# Fitting a nanobody to a cystatin's strands and N-terminal loop

A lone tryptophan sits where the target's N-terminal loop meets a face of beta strands. The target is a cystatin domain-containing protein from Dovyalis caffra, and the binder is a nanobody. Nothing here rests on binding measurements: every structure and outcome is a prediction.

Target sequence: MTVMMVDAVLPGWTPIEDLKDKHVVDIANFAITEYNKEAQAKLELDCVVKGDSLQVKTGALYRLVLAVKEEPDKKYVTGVYESLNNFKTLVYFDPDEVN

Starting nanobody: EVQLLESGGGLVQAGDSLRLSCAASGRTSSILAMGWFRQAPGKEREFVAAINRYDGDTYYADSVKGRFTISRDNAKNTVYLQMNSLKPEDTAIYYCAARLFSSYSNTLGPSADDYWGQGTQVTVSS

Backbone model:
């Protein structure tokens, strides 16, 4: 009710227009590298299928949907936080569960 | 994957202060923002306050601005709601909520993807 009358909302995620941008690909490869270490996997990036980003005072947040070379029928979803000093943290990396 | 535990509710008199706490556990690194909603009997759950995990930006409902303050301790995965100058109309069950990094909701209102605590009762007598 009163919340719907307030224009103060959480910042919106912005779609990534250039999915082949070098930095976006670097984020995707970082996520795969961290997942491979933790899961003892050998995924290789095929492409970034879609994604969005969110700028915050302390850095940037990325959400990406990834295709990998080893599993052409599967997608993965990943979230990465990158600080202003370019330190990256893998927040999540999971199969994209599609019905 | 995320559990939320509220504490600090109770019965107080108008004009009093009360501090609520909400501790998150589980996959807390996935949390983008935490906040508080409240629900009075016969009413819909309404937004009270929220804080972003990554930059500390805060958001408040107009009805509580200047009286309530949300804060965080990221090391403890805990948020606090300091409620000052309480009024009888603040009487409600207060729910802690967490919005995940992976959620596509962009609003302060409730989302199906949000995680919720069980609530803590705040009663303000006149």
């Amino acid at each position: 009710m009163t919340v719907m009358m307030v224009d103060a909302v959480l910042p919106g995620w912005t779609p990534i227009e250039d999915l082949k941008d070098k930095h976006v690909v670097d984020i995707a490869n970082f996520a795969i590298t961290e997942y491979n270490k933790e899961a003892q996997a050998k995924l290789e990036l095929d492409c970034v299928v879609k994604g969005d980003s969110l700028q915050v005072k302390t850095g940037a947040l990325y959400r990406l949907v990834l295709a990998v070379k080893e599993e052409p029928d599967k997608k993965y979803v990943t979230g990465v936080y990158e600080s202003l000093n370019n330190f990256k943290t893998l927040v999540y990396f999971d199969p994209d569960e599609v019905n | 994957e995320v559990q939320l535990l509220e504490s600090g509710g109770g019965l107080v008199q108008a004009g009093d202060s009360l501090r609520l706490s909400c501790a998150a556990s589980g996959r807390t690194s996935s949390i983008l923002a935490m906040g508080w909603f409240r629900q009075a009997p016969g009413k819909e759950r309404e937004f009270v306050a929220a804080i972003n995990r990554y930059d500390g930006d805060t958001y408040y409902a107009d009805s509580v601005k200047g009286r309530f303050t949300i804060s965080r301790d990221n090391a403890k995965n805990t948020v606090y709601l300091q409620m000052n100058s309480l009024k009888p109309e603040d009487t409600a069950i207060y729910y802690c909520a967490a919005r995940l990094f992976s959620s596509y909701s962009n609003t302060l209102g409730p989302s199906a993807d949000d995680y919720w605590g069980q609530g803590t009762q705040v009663t303000v007598s006149s």

Numbering runs sequentially along each chain, without an antibody scheme. At the start, the binder's F101, in CDR3, lies against that tryptophan, W13, while CDR2 meets target residues V56, K57 and T58. All replacements are in the binder, and each design is compared with the reference, the best design so far.

## CDR3 and the strand face

Problem: What does S30A/S103P do to the starting design?

Solution: Predicted binding is reduced, and the reference stays. S30 in CDR1 grazes target V91, and S103 in CDR3 makes a backbone hydrogen bond to target R63. The new design has no reliable pose. Proline stiffens the backbone and lacks an amide hydrogen, which may disturb that bond, but S30A could also contribute.

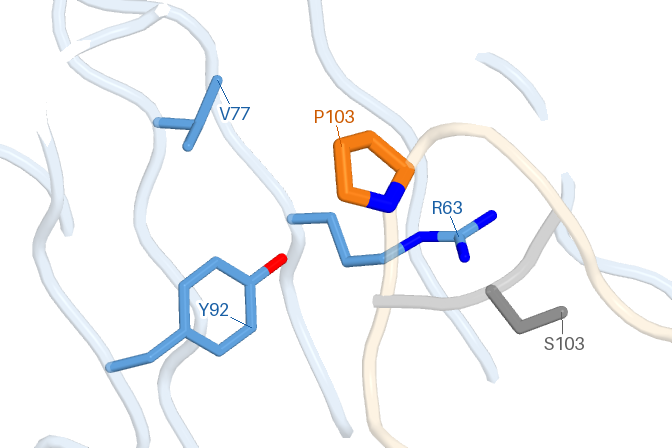
S103P, overlaid on the earlier pose near target R63, V77 and Y92, with the old side chain gray, the new one orange and target residues blue. Dashes in these pictures mark polar contacts in a single prediction; only those that persist from model to model count as bonds in the text.

Problem: How does F101V fare beside the tryptophan?

Solution: It is predicted to be helpful and becomes the reference. Valine keeps phenylalanine's contacts with target W13, L61, R63, V91 and Y92 and the backbone hydrogen bond to R63, giving up only G79. The binder's L32 also gains contact with target L54. This largely greasy patch may accommodate an aliphatic side chain more easily than a rigid ring.

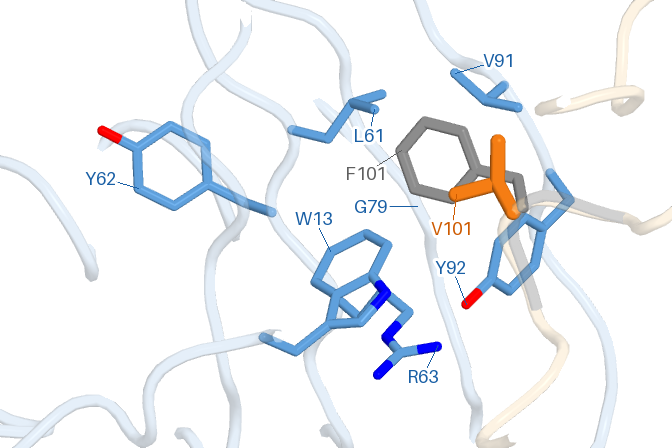
F101V among target W13, L61, Y62, R63, G79, V91 and Y92.

Problem: What follows from N106S/D114W, both in CDR3?

Solution: The modelled interaction gets much weaker, so the reference holds. N106 brushes target V9 and L10, and D114 has no steady partner. In a shifted pose, S106 skims other residues and W114 settles on target V6 and L10. Meanwhile V101 loses target L61 and V91, and S103 loses its bond to R63. The new contacts apparently cannot repay those losses.

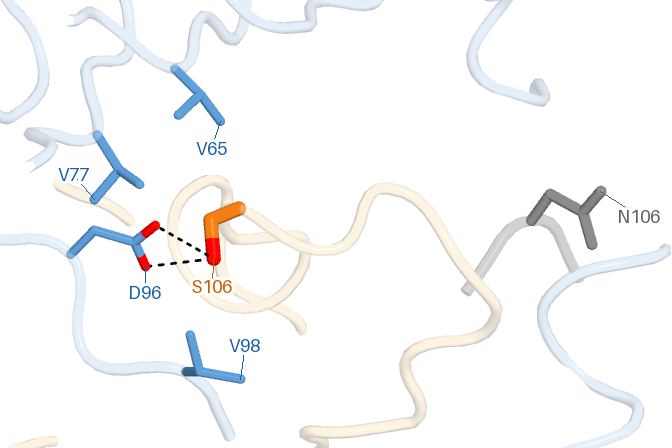
N106S near target V65, V77, D96 and V98, with the old binder overlaid on the new pose.

Problem: Where does S29M/S103V lead?

Solution: This design is far less likely to bind, by the model, and is set aside. M29, like serine, only skirts the area of target V91. The pose moves, V103 merely grazes target Y92, and positions 101 and 103 both lose their backbone bonds to R63. A branched side chain at 103 may distort the loop, though its effect is not isolated.

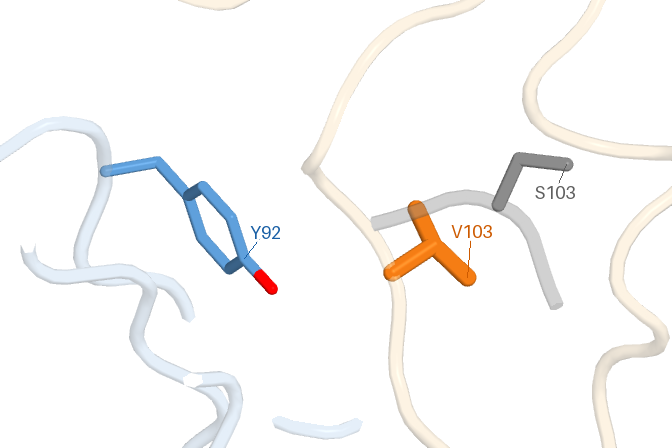
S103V beside target Y92, with the old binder overlaid on the new pose.

Problem: What happens with two aromatics in CDR3, N106F/L108Y?

Solution: The pair is predicted to be harmful, and neither is kept. The binder shifts, and F106 trades light contact with target V9 and L10 for K50, G51 and D52, including a backbone hydrogen bond to K50. Y108 leaves leucine's partners, target A8 and L10, and the binder's Y104 comes off R63. Leaving these established contacts seems to cost more than the new patch offers.

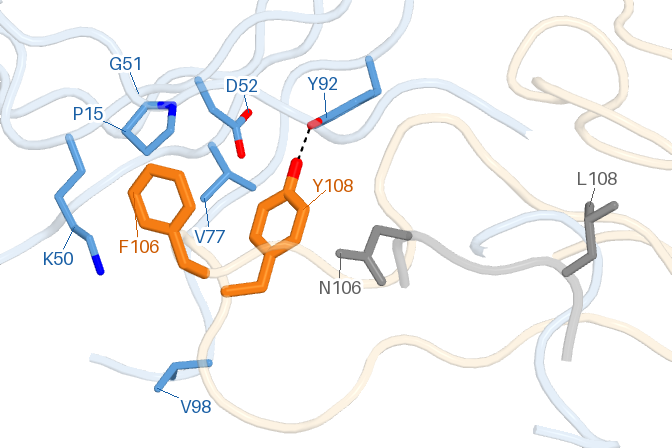
L108Y and N106F near target P15, K50, G51, D52, V77, Y92 and V98, with the old binder overlaid on the new pose.

## CDR2 and the neighbouring hydrophobic patch

Problem: What is the effect of I31T/Y54F?

Solution: Predicted binding is essentially unchanged, and the reference stays. Neither residue at 31 steadily touches the target. In CDR2, F54 keeps tyrosine's backbone hydrogen bond to target T58 and its contacts with L61 and Y81, and adds V91. The hydroxyl appears dispensable as long as the ring remains.

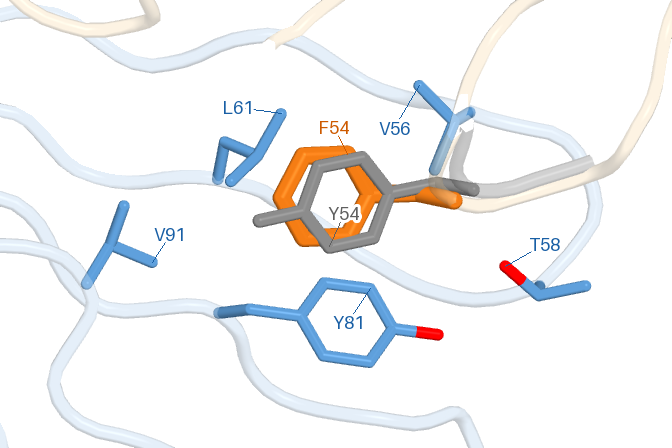
Y54F beside target V56, T58, L61, Y81 and V91.

Problem: How does the interface respond to V101N/T107N?

Solution: The modelled interaction weakens sharply, and the design is dropped. V101 fills the patch by target W13, and T107 rests on target M5. With two asparagines, no dependable pose emerges. Burying a polar amide among greasy side chains is a plausible cause, although the change at 107 may share the blame.

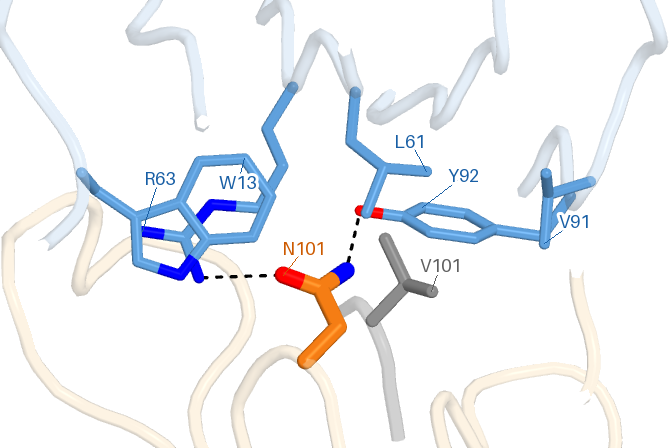
V101N among target W13, L61, R63, V91 and Y92.

Problem: What comes of Y54K/L108I?

Solution: Predicted binding is greatly reduced, so the reference stands. Y54 covers target L61 and Y81, while L108 lies against target A8 and L10. The new design cannot be placed with confidence. Isoleucine keeps the greasy character of 108, so the likelier suspect is lysine, which brings a charge where a ring meets nonpolar surface.

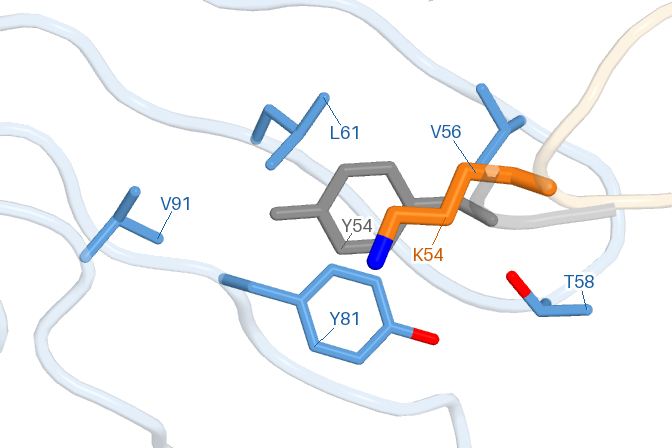
Y54K beside target V56, T58, L61, Y81 and V91.

Problem: And the opposite charge, in Y54E/S103G?

Solution: This too is predicted to be very harmful and is not kept. No trustworthy pose remains to compare with the bonds from Y54 to target T58 and from S103 to target R63. Glutamate cannot supply a ring, and glycine may loosen CDR3. Both charged residues at 54 arrive with a second replacement, so the case against them is suggestive only.

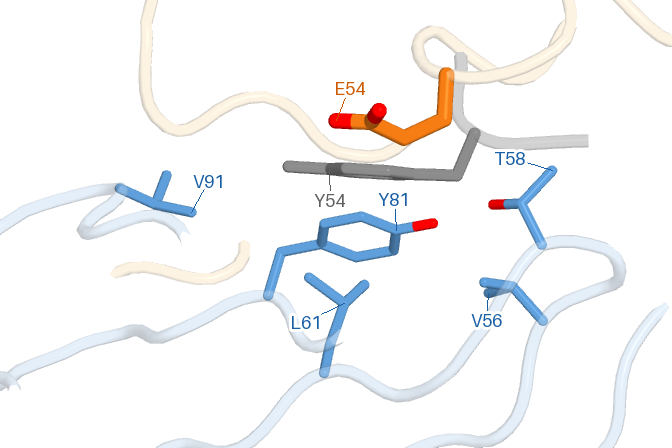
Y54E beside target V56, T58, L61, Y81 and V91.

Problem: What does D55Y/G109A change?

Solution: The design is less likely to bind, by the model, and the reference is retained. D55 hydrogen-bonds to the backbone of target K57. Tyrosine spreads over target P11, V56 and K57 but lacks that bond, while A109 grazes target M5, where glycine has no steady contact. As the pose shifts, the binder's L32, Y54 and V101 lose their links to target L54, T58 and L61, respectively. Aspartate may help hold CDR2 in register.

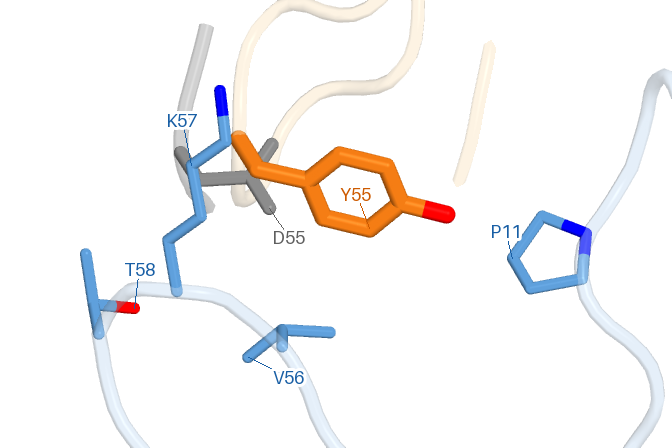
D55Y beside target P11, V56, K57 and T58.

## CDR1, CDR3 and the N-terminal loop

Problem: How does CDR1 take S30I/A33V?

Solution: Predicted binding is improved, and both replacements enter the reference. Serine only brushes target V91, whereas I30 leans on Y92. Alanine has no steady partner, whereas V33 reaches target L10. Each larger side chain finds a hydrophobic neighbour, which probably explains the gain, though their shares are unknown.

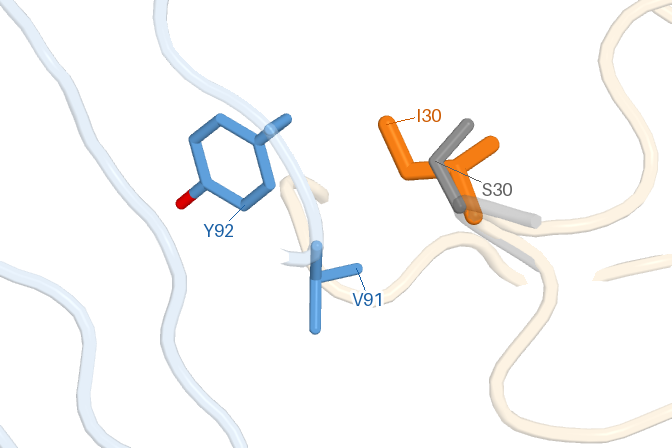
S30I next to target V91 and Y92.

Problem: What do V101M/G109F do together?

Solution: The modelled interaction gets stronger, making this the new reference. Flexible M101 keeps all of valine's contacts and reaches target G79. Where glycine has no steady contact, F109 covers target A8 and L10 and forms a backbone-to-backbone hydrogen bond with A8. The binder's T107 bonds likewise with L10, and its framework F47 meets target D7, although L108 lets go of L10 and D57 loses some contact with target K57. The target's loop appears better secured, but neither replacement can claim the credit alone.

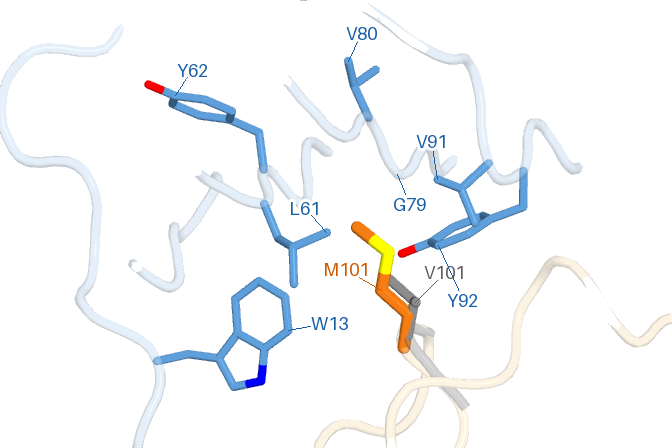
V101M among target W13, L61, Y62, G79, V80, V91 and Y92.

Problem: What is the result of N52D/L108G?

Solution: The design is much less likely to bind, by the model, and is discarded. The binder's N52 lightly touches target V56, and its L108 skims target D7, A8 and V9. Afterwards, aspartate has no steady contact and glycine only grazes V6. The pose moves, separating F47 from target D7, and Y54 and D55 from target T58. Such faint original contacts hardly explain the drop, so these positions may support the shape of the binder's loops.

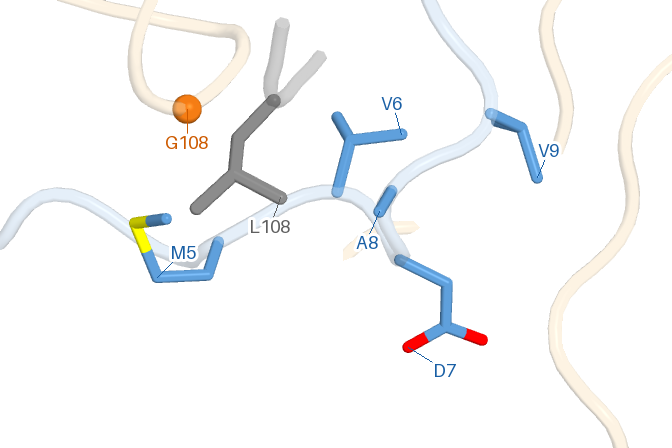
L108G along target M5, V6, D7, A8 and V9.

Problem: How does V33H/T107M play out around target L10?

Solution: The modelled interaction gets weaker, and the reference is unchanged. H33 still meets L10, and the binder's L32 gains target W13. However, M107 only brushes target V3 and L10, without threonine's backbone bond. That lost bond is a reasonable explanation, though the more polar histidine may also matter.

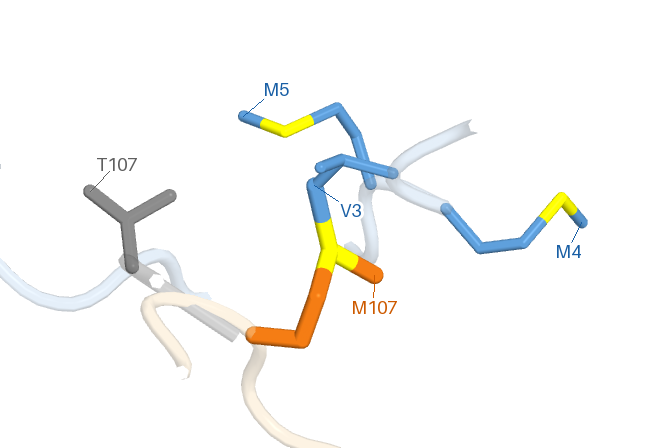
T107M near target V3, M4 and M5, with the old binder overlaid on the new pose.

## The rim around K57 and Y92 of the target

Problem: What happens with smaller side chains, I30V/D55S?

Solution: Predicted binding is reduced, so neither is adopted. V30 still rests on target Y92. Aspartate at 55 contacts target V56, K57 and T58 and bonds to the K57 backbone, but serine retains only V56. The contacts point toward position 55.

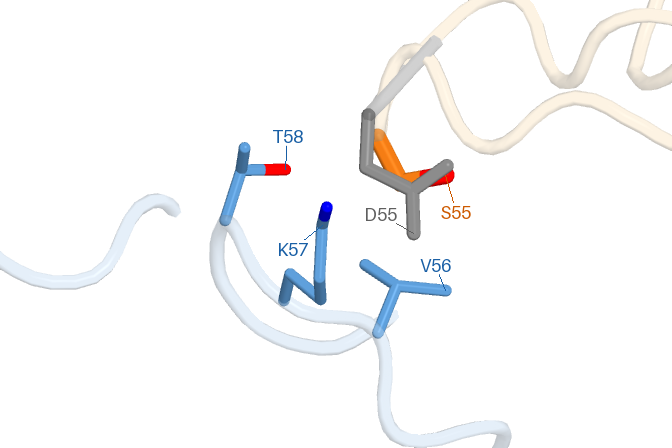
D55S, from the paired design, beside target V56, K57 and T58.

Problem: What does D55S do alone?

Solution: It is predicted to be harmful by itself, and D55 stays. Serine again keeps only target V56. It is probably too short to bond to the K57 backbone, and it gives up a negative charge beside that lysine. This replacement could account for the previous result without I30V.

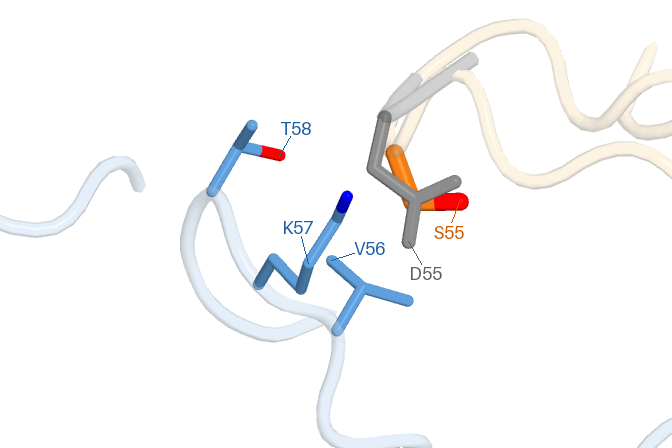
D55S alone, beside target V56, K57 and T58.

Problem: How does S29N fare in CDR1?

Solution: It is predicted to be harmless but no real help, and the reference stays. Serine grazes target V91, while asparagine hydrogen-bonds to its backbone. A bond at the rim may do little more than replace one to water.

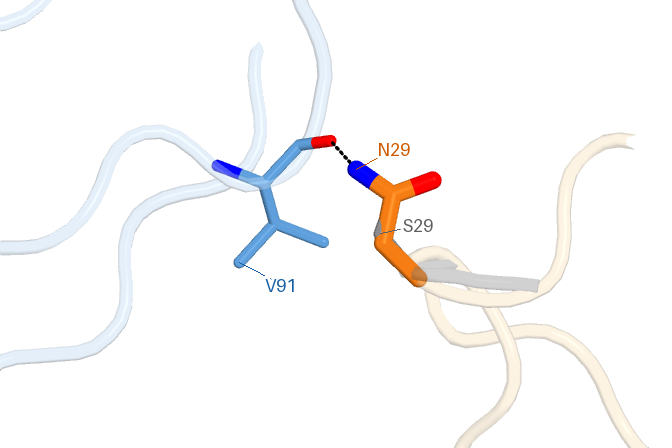
S29N beside target V91.

Problem: What about V33D/S102F?

Solution: Predicted binding is greatly reduced, and both are rejected. F102 lies against target Y92, as serine does, but D33 loses valine's contact with target L10. The pose shifts, F47 slides from target D7 and A8 to V6, and T107 loses its backbone bond to L10. A charge beside that leucine may unseat the loop, although the bulk at 102 cannot be excluded.

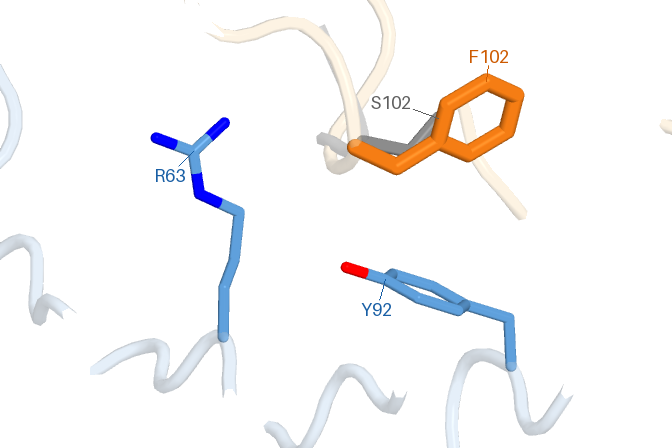
S102F beside target R63 and Y92.

## What this target wants

The best design carries S30I/A33V/F101M/G109F relative to the start. It is far more likely to bind, by the model, and its interface is predicted with confidence.

Final nanobody: EVQLLESGGGLVQAGDSLRLSCAASGRTSIILVMGWFRQAPGKEREFVAAINRYDGDTYYADSVKGRFTISRDNAKNTVYLQMNSLKPEDTAIYYCAARLMSSYSNTLFPSADDYWGQGTQVTVSS

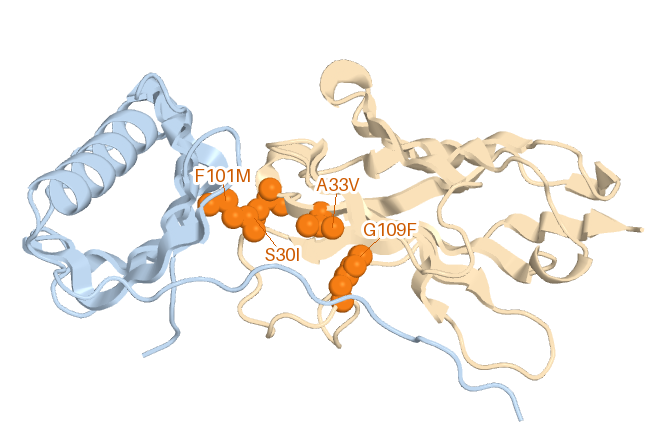
The final complex, with the target pale blue, the binder pale orange and side chains that differ from the start as orange spheres.

On the strand face, the predictions favor an aliphatic side chain, methionine or valine, at binder position 101, against target W13, L61, V91 and Y92. They favor keeping S103 and the backbone bonds to target R63, with a hydrophobic residue such as I30 beside Y92.

In CDR2, they favor an aromatic ring at 54 over target L61 and Y81, and aspartate at 55 to bond with the target's K57 backbone. Along the N-terminal loop, they favor V33 and F109 against target L10, with T107 and F109 pairing backbones with L10 and A8.

They disfavor serine at 55 and, on evidence from paired replacements, charges at 33 or 54, a polar residue at 101, and changes to S103, T107 or L108. Above all, the predictions favor adding contacts that preserve the hold on both strands and loop, since every design here that shifts the pose is predicted to bind less well.